Substitutions in a minibinder against a DUF1840 domain-containing protein

The target is a DUF1840 domain-containing protein from Pseudomonadota, possibly a single domain of it: MLITFKSHAAQDLIMMRDLAVTLMGIIGKHLGERGVITVEELPRAIQKLEAAVSDAKRTHPAEAAVDGKHDEEEEEPLHLGQRAYPFLDMLRASQREGVDVLWGV

The starting design is a helical minibinder of 75 residues: SVDAQLAGLAAALNQLVAVFFAGDGSKYSSRLKRKTEIFIDHFNYIMKAGIRSEKKIRRIYRSIKRLIKAIKAAN

Co-folded model of the target and the binder:
Amino acid sequence: MLITFKSHAAQDLIMMRDLAVTLMGIIGKHLGERGVITVEELPRAIQKLEAAVSDAKRTHPAEAAVDGKHDEEEEEPLHLGQRAYPFLDMLRASQREGVDVLWGV
Amino acid sequence: SVDAQLAGLAAALNQLVAVFFAGDGSKYSSRLKRKTEIFIDHFNYIMKAGIRSEKKIRRIYRSIKRLIKAIKAAN
Repeated sequence: MLITFKSHAAQDLIMMRDLAVTLMGIIGKHLGERGVITVEELPRAIQKLEAAVSDAKRTHPAEAAVDGKHDEEEEEPLHLGQRAYPFLDMLRASQREGVDVLWGV
Repeated sequence: SVDAQLAGLAAALNQLVAVFFAGDGSKYSSRLKRKTEIFIDHFNYIMKAGIRSEKKIRRIYRSIKRLIKAIKAAN
């Protein structure tokens, strides 16, 4: 299942539902079928997401190639900070432009 | 050129999303779904973080093209 986040400040951002649930949970919102992160909510949402990304970096997990020698074209999964960065960038751009972030529309 | 490669990657991702969304998700294996997730994540990161490594962009592009073929074959 794919979720598309939309903002007038950024290009559409497409991600798998599981990632969207994780990111929305970090900022304290329920994903639902449709919704909005309002301009008023953006500062707090950004702060929470930045904190979670910072906490993940503190553990410094060793990047282990999951059996890469069996599949030359297999790419390593990204860690949370990298997976969150495009969404964080969208929230920051939306805050700068004073616009909402929407999904399900 | 890196700019041309990024444009090609974006077109490939748009195609991947189109074929994935149009298809019957119940026919996709767990591995196919996971690969699709991994490469959507990589695309988004490349575009937003401004990654300009030709080697990485080409690798992700080739993987997306293979996924498109696999998704079409699964439907």

The site on the target has three parts. Its strands present the nonpolar Leu2, Leu13, Ile14 and Met16. A helix carries Gln82, Arg83, Tyr85, Pro86 and Asp89, and a loop runs through the acidic stretch from Glu72 to Glu76 into Pro77 and Leu78. The binder meets this surface mainly with its second helix.

All structures and binding effects here are computed estimates, and none has been tested by experiment. Each step alters the current lead, the best design so far, and is compared with it.

What happens when the starting design takes Ile38 to Met and Tyr45 to Phe? Both sit in the second helix, Ile38 against target Pro77 and Tyr45 against target Leu78, Gln82 and Tyr85. Predicted binding is about the same, so neither is kept. Met38 reaches target Glu75 as well as Pro77, while Phe45 keeps Gln82 and Tyr85 but leaves Leu78. The pair is probably tolerated because one side chain stays nonpolar and the other aromatic.

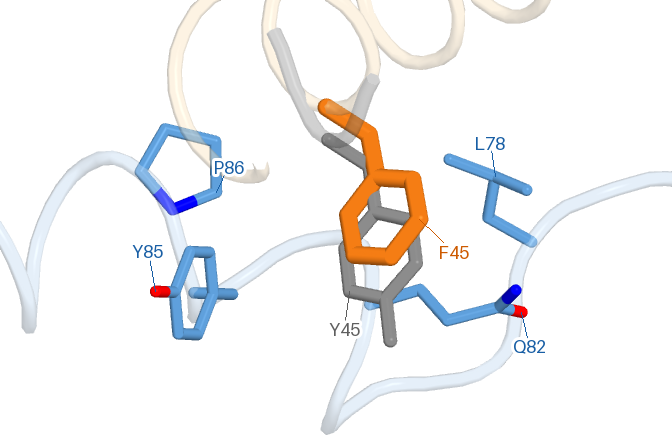
Binder Tyr45 to Phe, with the old side chain in gray, the new one in orange, and target Leu78, Gln82, Tyr85 and Pro86 in blue. Dashes in these pictures mark polar contacts in a single prediction; a bond that most other predictions lack is treated as absent in the text.

How does the binder fare with Ile38 to His alone, replacing the side chain that rests on target Pro77? It comes out far behind in the prediction. His38 lies against target Glu75 instead. Binder Phe20 and Thr36 lose target Met16, binder Asp41 loses target Leu78, and binder Glu37 approaches the like charge of target Asp18. A polar ring seems a poor partner for the proline and may shift how the binder sits.

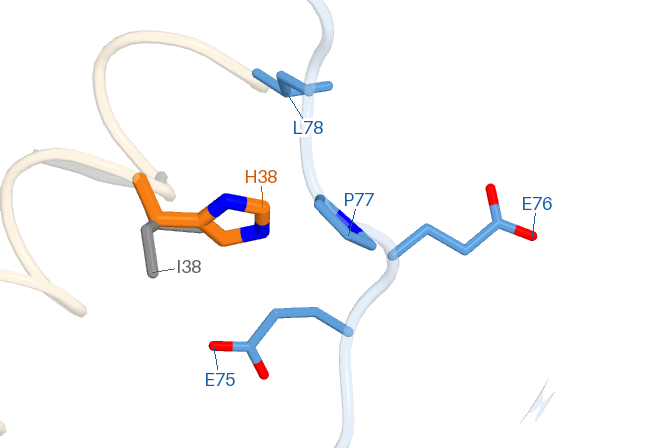
Binder Ile38 to His, beside target Glu75, Glu76, Pro77 and Leu78.

Binder Lys35, in the second helix, has no steady contact with the target. What does Lys35 to Gln do? Predicted affinity hardly moves, and the current lead stands. Gln35 only grazes target Glu74, apparently too lightly to matter.

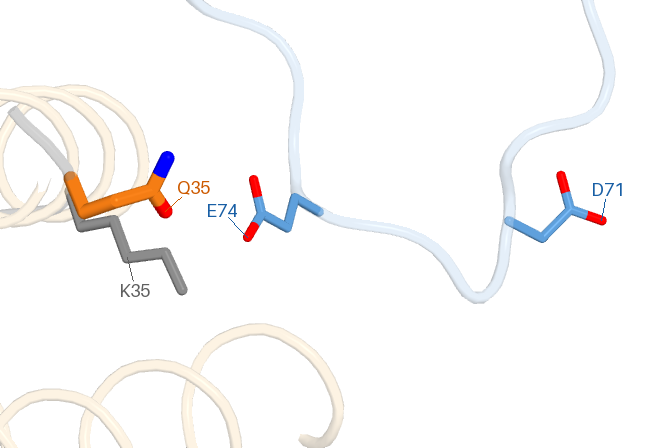
Binder Lys35 to Gln, with target Asp71 and Glu74.

What follows from His42 to Asp together with Asn44 to Tyr, both in the second helix? Binder His42 touches target Glu75 and Leu78 and hydrogen-bonds to the Glu76 backbone. Binder Asn44 touches target Leu13 and Pro86 and hydrogen-bonds to the Ile14 backbone. The pair is expected to reduce affinity sharply and is dropped. The binder cannot be placed reliably, so its new contacts are unknown. An acid facing the acidic loop could be responsible, as could a bulky ring replacing a small amide, but this step cannot separate them.

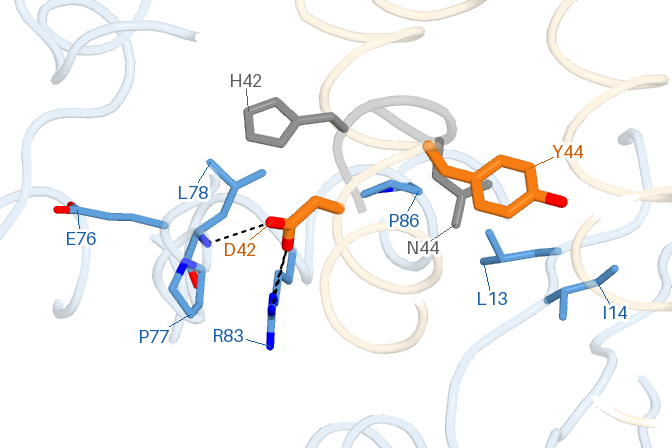
Binder His42 to Asp and Asn44 to Tyr, among target Leu13, Ile14, Glu76, Leu78 and Pro86.

Binder Val17, in the first helix, leans on target Leu2. What if Val17 to Met accompanies Ile38 to His, at the contact with target Pro77? Predicted binding is much weaker, and no dependable arrangement of the complex emerges. His38 alone carries a large predicted penalty and may account for this one, leaving the effect of Met17 unknown.

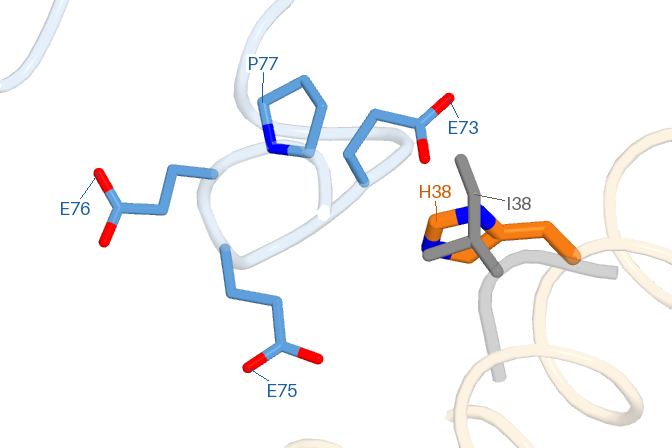
Binder Ile38 to His, with target Glu73, Glu75, Glu76 and Pro77.

What is the effect of Ser30 to Lys, at a second-helix position with no regular target partner? The variant comes out level in the prediction and is not kept. Lys30 finds no partner either, so its charge is probably too distant to count.

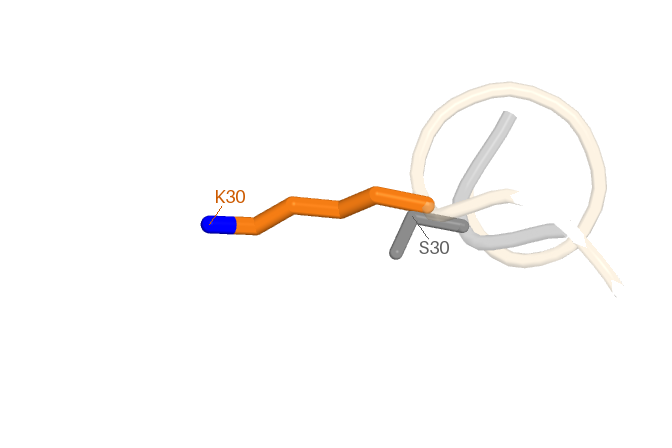
Binder Ser30 to Lys, with no target residue near enough to be drawn.

In the third helix, binder Arg59 forms a salt bridge with target Glu75. How does Arg59 to Glu compare? Predicted affinity is far lower, and the binder's placement becomes uncertain. The likely reason is repulsion, since the substitution puts a negative charge beside a run of target glutamates.

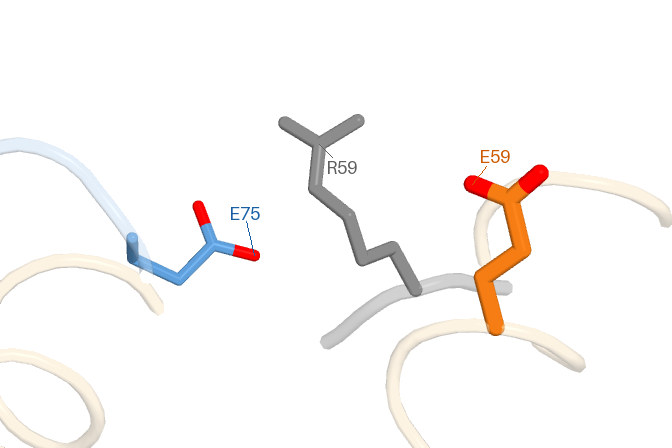
Binder Arg59 to Glu, near target Glu75.

Binder Phe39, in the second helix, lies against that same target Glu75. What comes of Phe39 to Ala? The substitution is expected to enhance affinity, and the variant becomes the current lead. Ala39 makes no steady target contact, so no new interaction explains the gain. Perhaps the large ring crowds the loop or shields the glutamate from water without offering it a hydrogen bond.

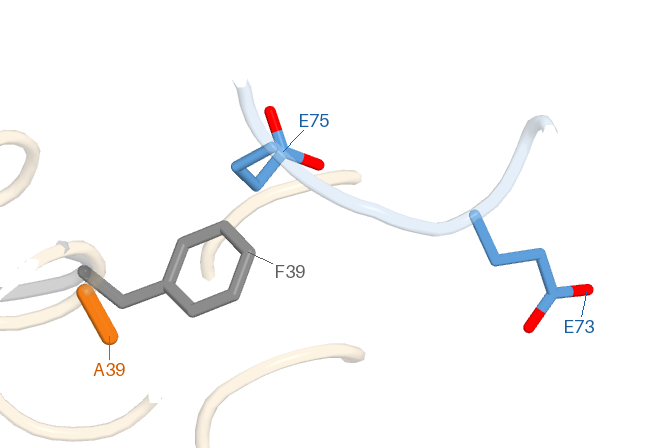
Binder Phe39 to Ala, with target Glu73 and Glu75.

What about Leu13 to Tyr in the binder's first helix, where the leucine has no lasting target contact? This design comes out ahead in the prediction, and Tyr13 is carried forward with Ala39. The tyrosine brushes target Ile14, while binder Val17 loses target Leu2. The longer side chain may help cover the strand, though so light a contact explains little.

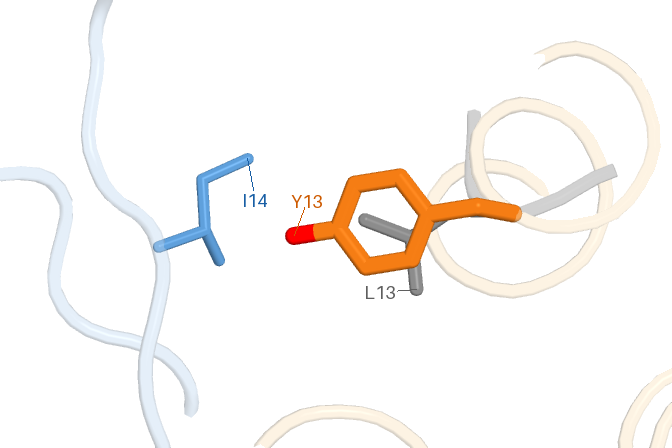
Binder Leu13 to Tyr, near target Ile14.

How does the current lead respond to Tyr45 to Val, replacing the ring that spans target Leu78, Gln82 and Tyr85? Predicted binding is weaker, so the tyrosine stays. Val45 touches target Leu78 and Pro86 but misses Gln82 and Tyr85, and binder Phe21 loses target Leu2. Since the tolerated Phe45 variant retains Gln82 and Tyr85 as partners, the reach of an aromatic ring appears to matter more than the hydroxyl.

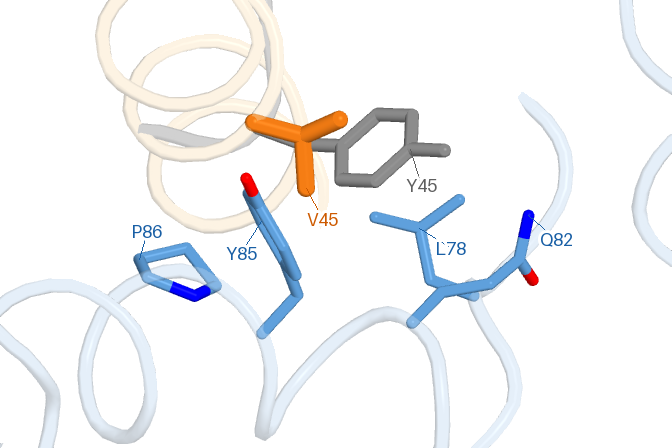
Binder Tyr45 to Val, among target Leu78, Gln82, Tyr85 and Pro86.

Binder Phe21, in the first helix, presses on target Leu2. Where does Phe21 to Val leave the design? Predicted affinity is higher, and Val21 joins the current lead. The valine only skims Leu2, so the contacts do not explain the improvement. One possibility is that a smaller side chain lets neighboring residues settle against the strands.

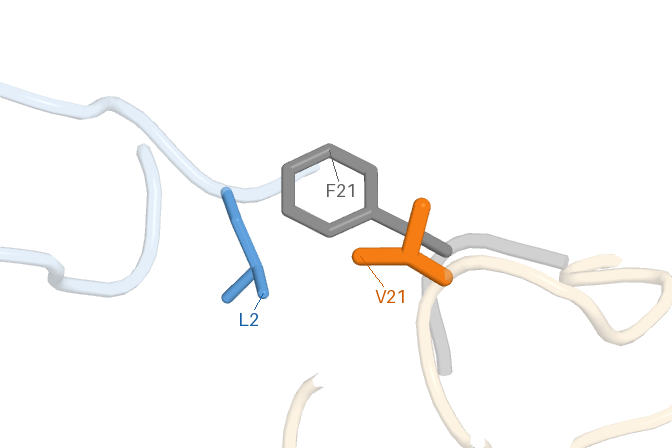
Binder Phe21 to Val, beside target Leu2.

In the second helix, binder Asp41 touches target Leu78 and forms a salt bridge with target Arg83. What does Asp41 to Phe bring? It is expected to reduce affinity greatly. Phe41 meets target Leu78, Gln82 and Pro86 but abandons Arg83, and binder Ile38 moves from target Glu75 and Pro77 to Leu78. Contacts gained elsewhere apparently cannot repay the lost charge pair and the accommodation of a rigid ring.

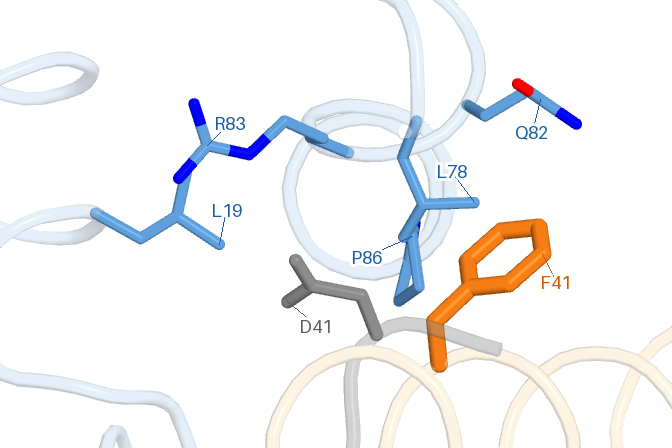
Binder Asp41 to Phe, among target Leu19, Leu78, Gln82, Arg83 and Pro86.

What results from Gly25 to Glu, in a binder loop, combined with Phe43 to Tyr, in the second helix? Neither original residue touches the target consistently. Predicted binding is essentially unchanged, and both are set aside. Glu25 hydrogen-bonds to the backbone of target Met1, while Tyr43 stays out of contact. A bond at the rim may be worth little more than the bonds to water it replaces.

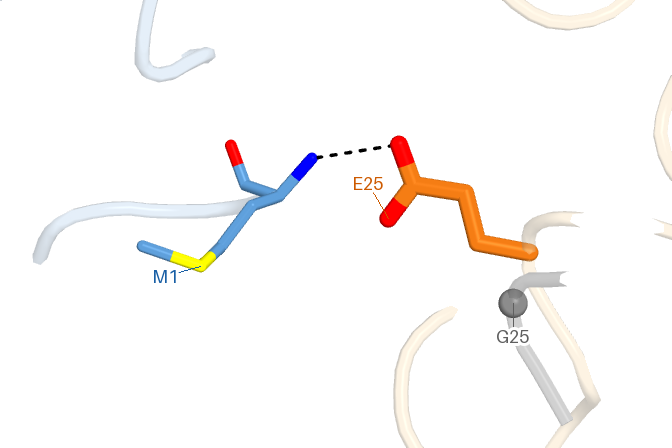
Binder Gly25 to Glu, near target Met1.

How does Asp41 to Met fare, with a flexible nonpolar chain replacing the acid beside target Leu78 and Arg83? It comes out behind in the prediction. Met41 contacts target Leu19, Leu78 and Arg83 but cannot form a salt bridge, and binder Glu37 loses its own bridge to Arg83. Binder Val17 and Ile38 also lose target Ile14 and Pro77, respectively. Nonpolar contact seems an inadequate substitute for pairing the arginine's charge.

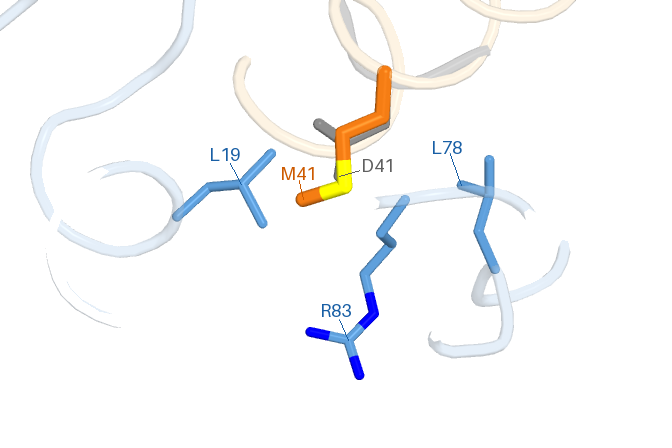
Binder Asp41 to Met, with target Leu19, Leu78 and Arg83.

In the current lead, Lys35 just reaches target Glu74. What changes with Lys35 to Asn? Predicted affinity is much the same, and the lysine remains. Asn35 rests on Glu74 and hydrogen-bonds to it, and binder Arg66 gains contact with target Glu73. These gains may merely offset the loss of a positive charge, or, as the glutamine variant also suggests, the position may matter little.

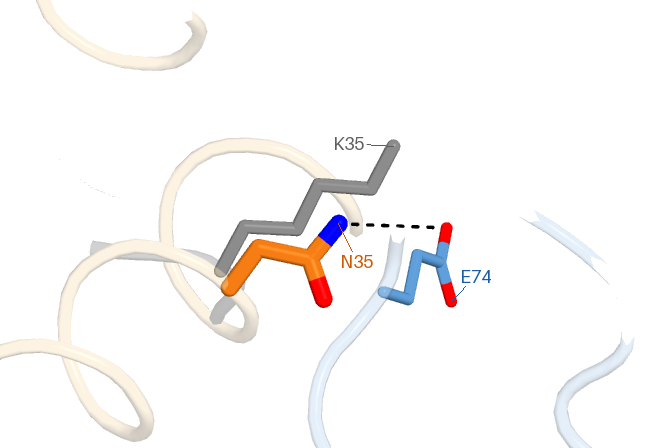
Binder Lys35 to Asn, beside target Glu74.

And what of Asp41 to Ala, which trims the binder's partner for target Leu78 and Arg83 to a methyl group? Predicted affinity is lower. Ala41 scarcely reaches Leu78, and binder Glu37 again loses its bridge to Arg83. Binder Arg31 loses a bridge to target Glu74, and binder Thr36 leaves target Met16. With small, flexible and aromatic replacements all behind, the missing negative charge is the likeliest common cause.

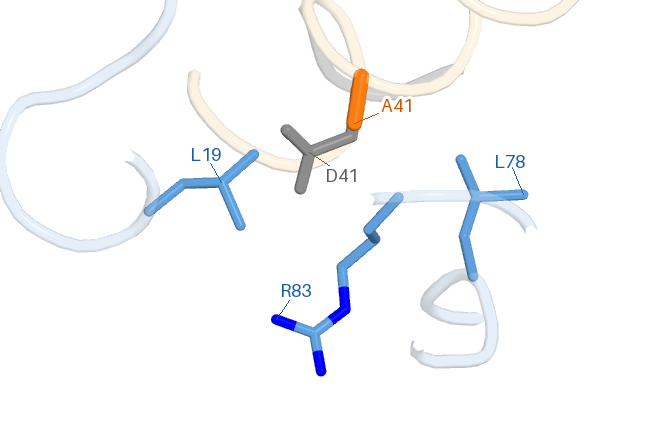
Binder Asp41 to Ala, with target Leu19, Leu78 and Arg83.

What happens with Arg59 to Lys, where the binder's arginine lies along target Glu75 and forms a salt bridge with it? The two designs come out about even in the prediction, so arginine stays. Lys59 touches Glu75 without the bridge. Taken with the glutamate variant, this suggests that a charge compatible with the loop matters more than one particular bond.

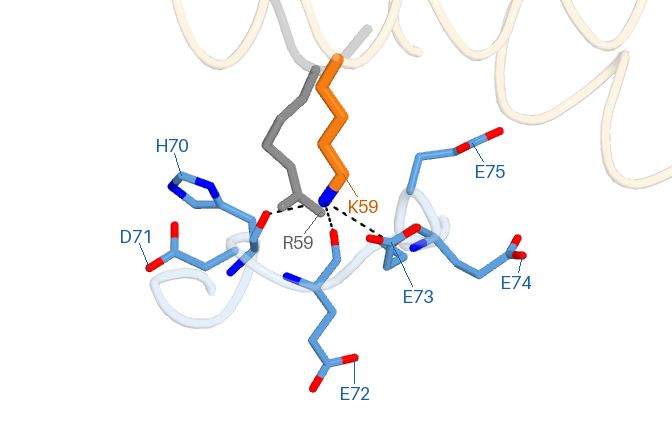
Binder Arg59 to Lys, alongside target His70, Asp71 and Glu72 through Glu75.

Binder Phe20, in the first helix, now covers target Met1, Leu2 and Met16, while binder Ile40, in the second, lightly meets target Leu2, Ile14, Met15 and Met16. How do Phe20 to Ile and Ile40 to Trp perform together? Predicted binding is far weaker, and neither is kept. Ile20 retains only Leu2. Trp40 lies against Leu2, Ile14 and Met16 and hydrogen-bonds to the Ile14 backbone. Lost coverage at position 20 or crowding at position 40 could be the cause, and neither is tested alone.

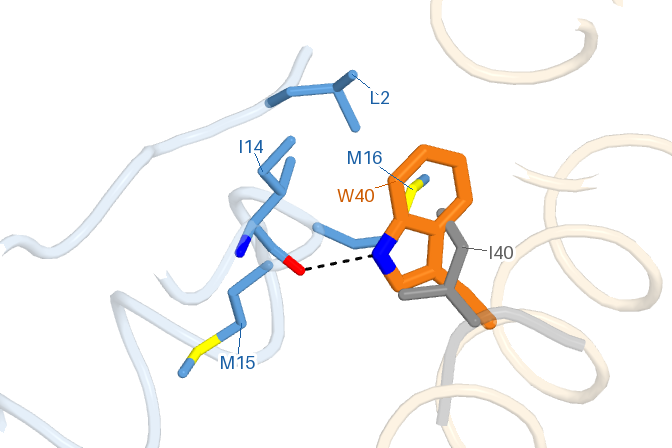
Binder Ile40 to Trp, among target Leu2, Ile14, Met15 and Met16.

Binder Lys48, in the second helix, rests on target Tyr85 and Pro86, and binder Ile60, in the third, on target Glu75. What do Lys48 to Ala and Ile60 to Asn do together? They are expected to enhance affinity, and both enter the current lead. Ala48 keeps the same partners, while Asn60 adds a hydrogen bond to Glu75. That glutamate also gains contact with binder His42 and a hydrogen bond from binder Ser63, though it loses its salt bridge with binder Arg59. Polar surroundings plausibly suit it better, but the gain cannot be assigned to either substitution alone.

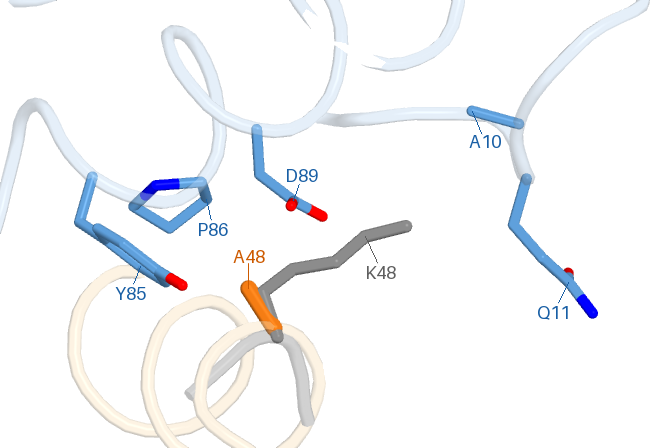
Binder Lys48 to Ala, with target Ala10, Gln11, Tyr85, Pro86 and Asp89.

The best design overall carries Leu13 to Tyr, Phe21 to Val, Phe39 to Ala, Lys48 to Ala and Ile60 to Asn. Its interface is modeled with confidence, and its predicted binding is far stronger than that of the starting design.

Its sequence is: SVDAQLAGLAAAYNQLVAVFVAGDGSKYSSRLKRKTEIAIDHFNYIMAAGIRSEKKIRRNYRSIKRLIKAIKAAN

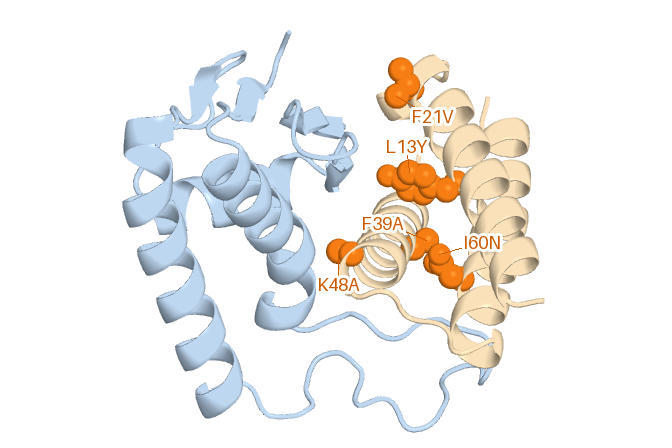
The whole final complex, with the target in pale blue, the binder in pale orange, and side chains that differ from the start as orange spheres.

Against this target, the predictions favor a binder whose second helix carries the interface. The clearest preference is for aspartate at binder position 41, which joins Glu37 in pairing with target Arg83. Position 38 suits a nonpolar chain against target Pro77, and position 45 an aromatic ring against target Gln82 and Tyr85. Binder His42 and Asn44 hydrogen-bond to the target backbone, and binder Phe20 covers target Leu2 and Met16. These appear worth keeping, although the evidence comes only from paired substitutions.

Facing the target's acidic loop, the predictions favor positive or neutral polar side chains, with arginine or lysine at binder position 59 and hydrogen-bond donors such as Asn60 and Ser63. The benefit of Asn60 is seen only together with Ala48. They also prefer alanine at 39 and valine at 21 to phenylalanine, and tyrosine to leucine at 13, while the substitutions tried at 25, 30, 35 and 43 make little difference.

The predictions argue against an acid at binder position 59, histidine at 38, valine at 45 and nonpolar side chains at 41, even where the replacement makes new contacts of its own.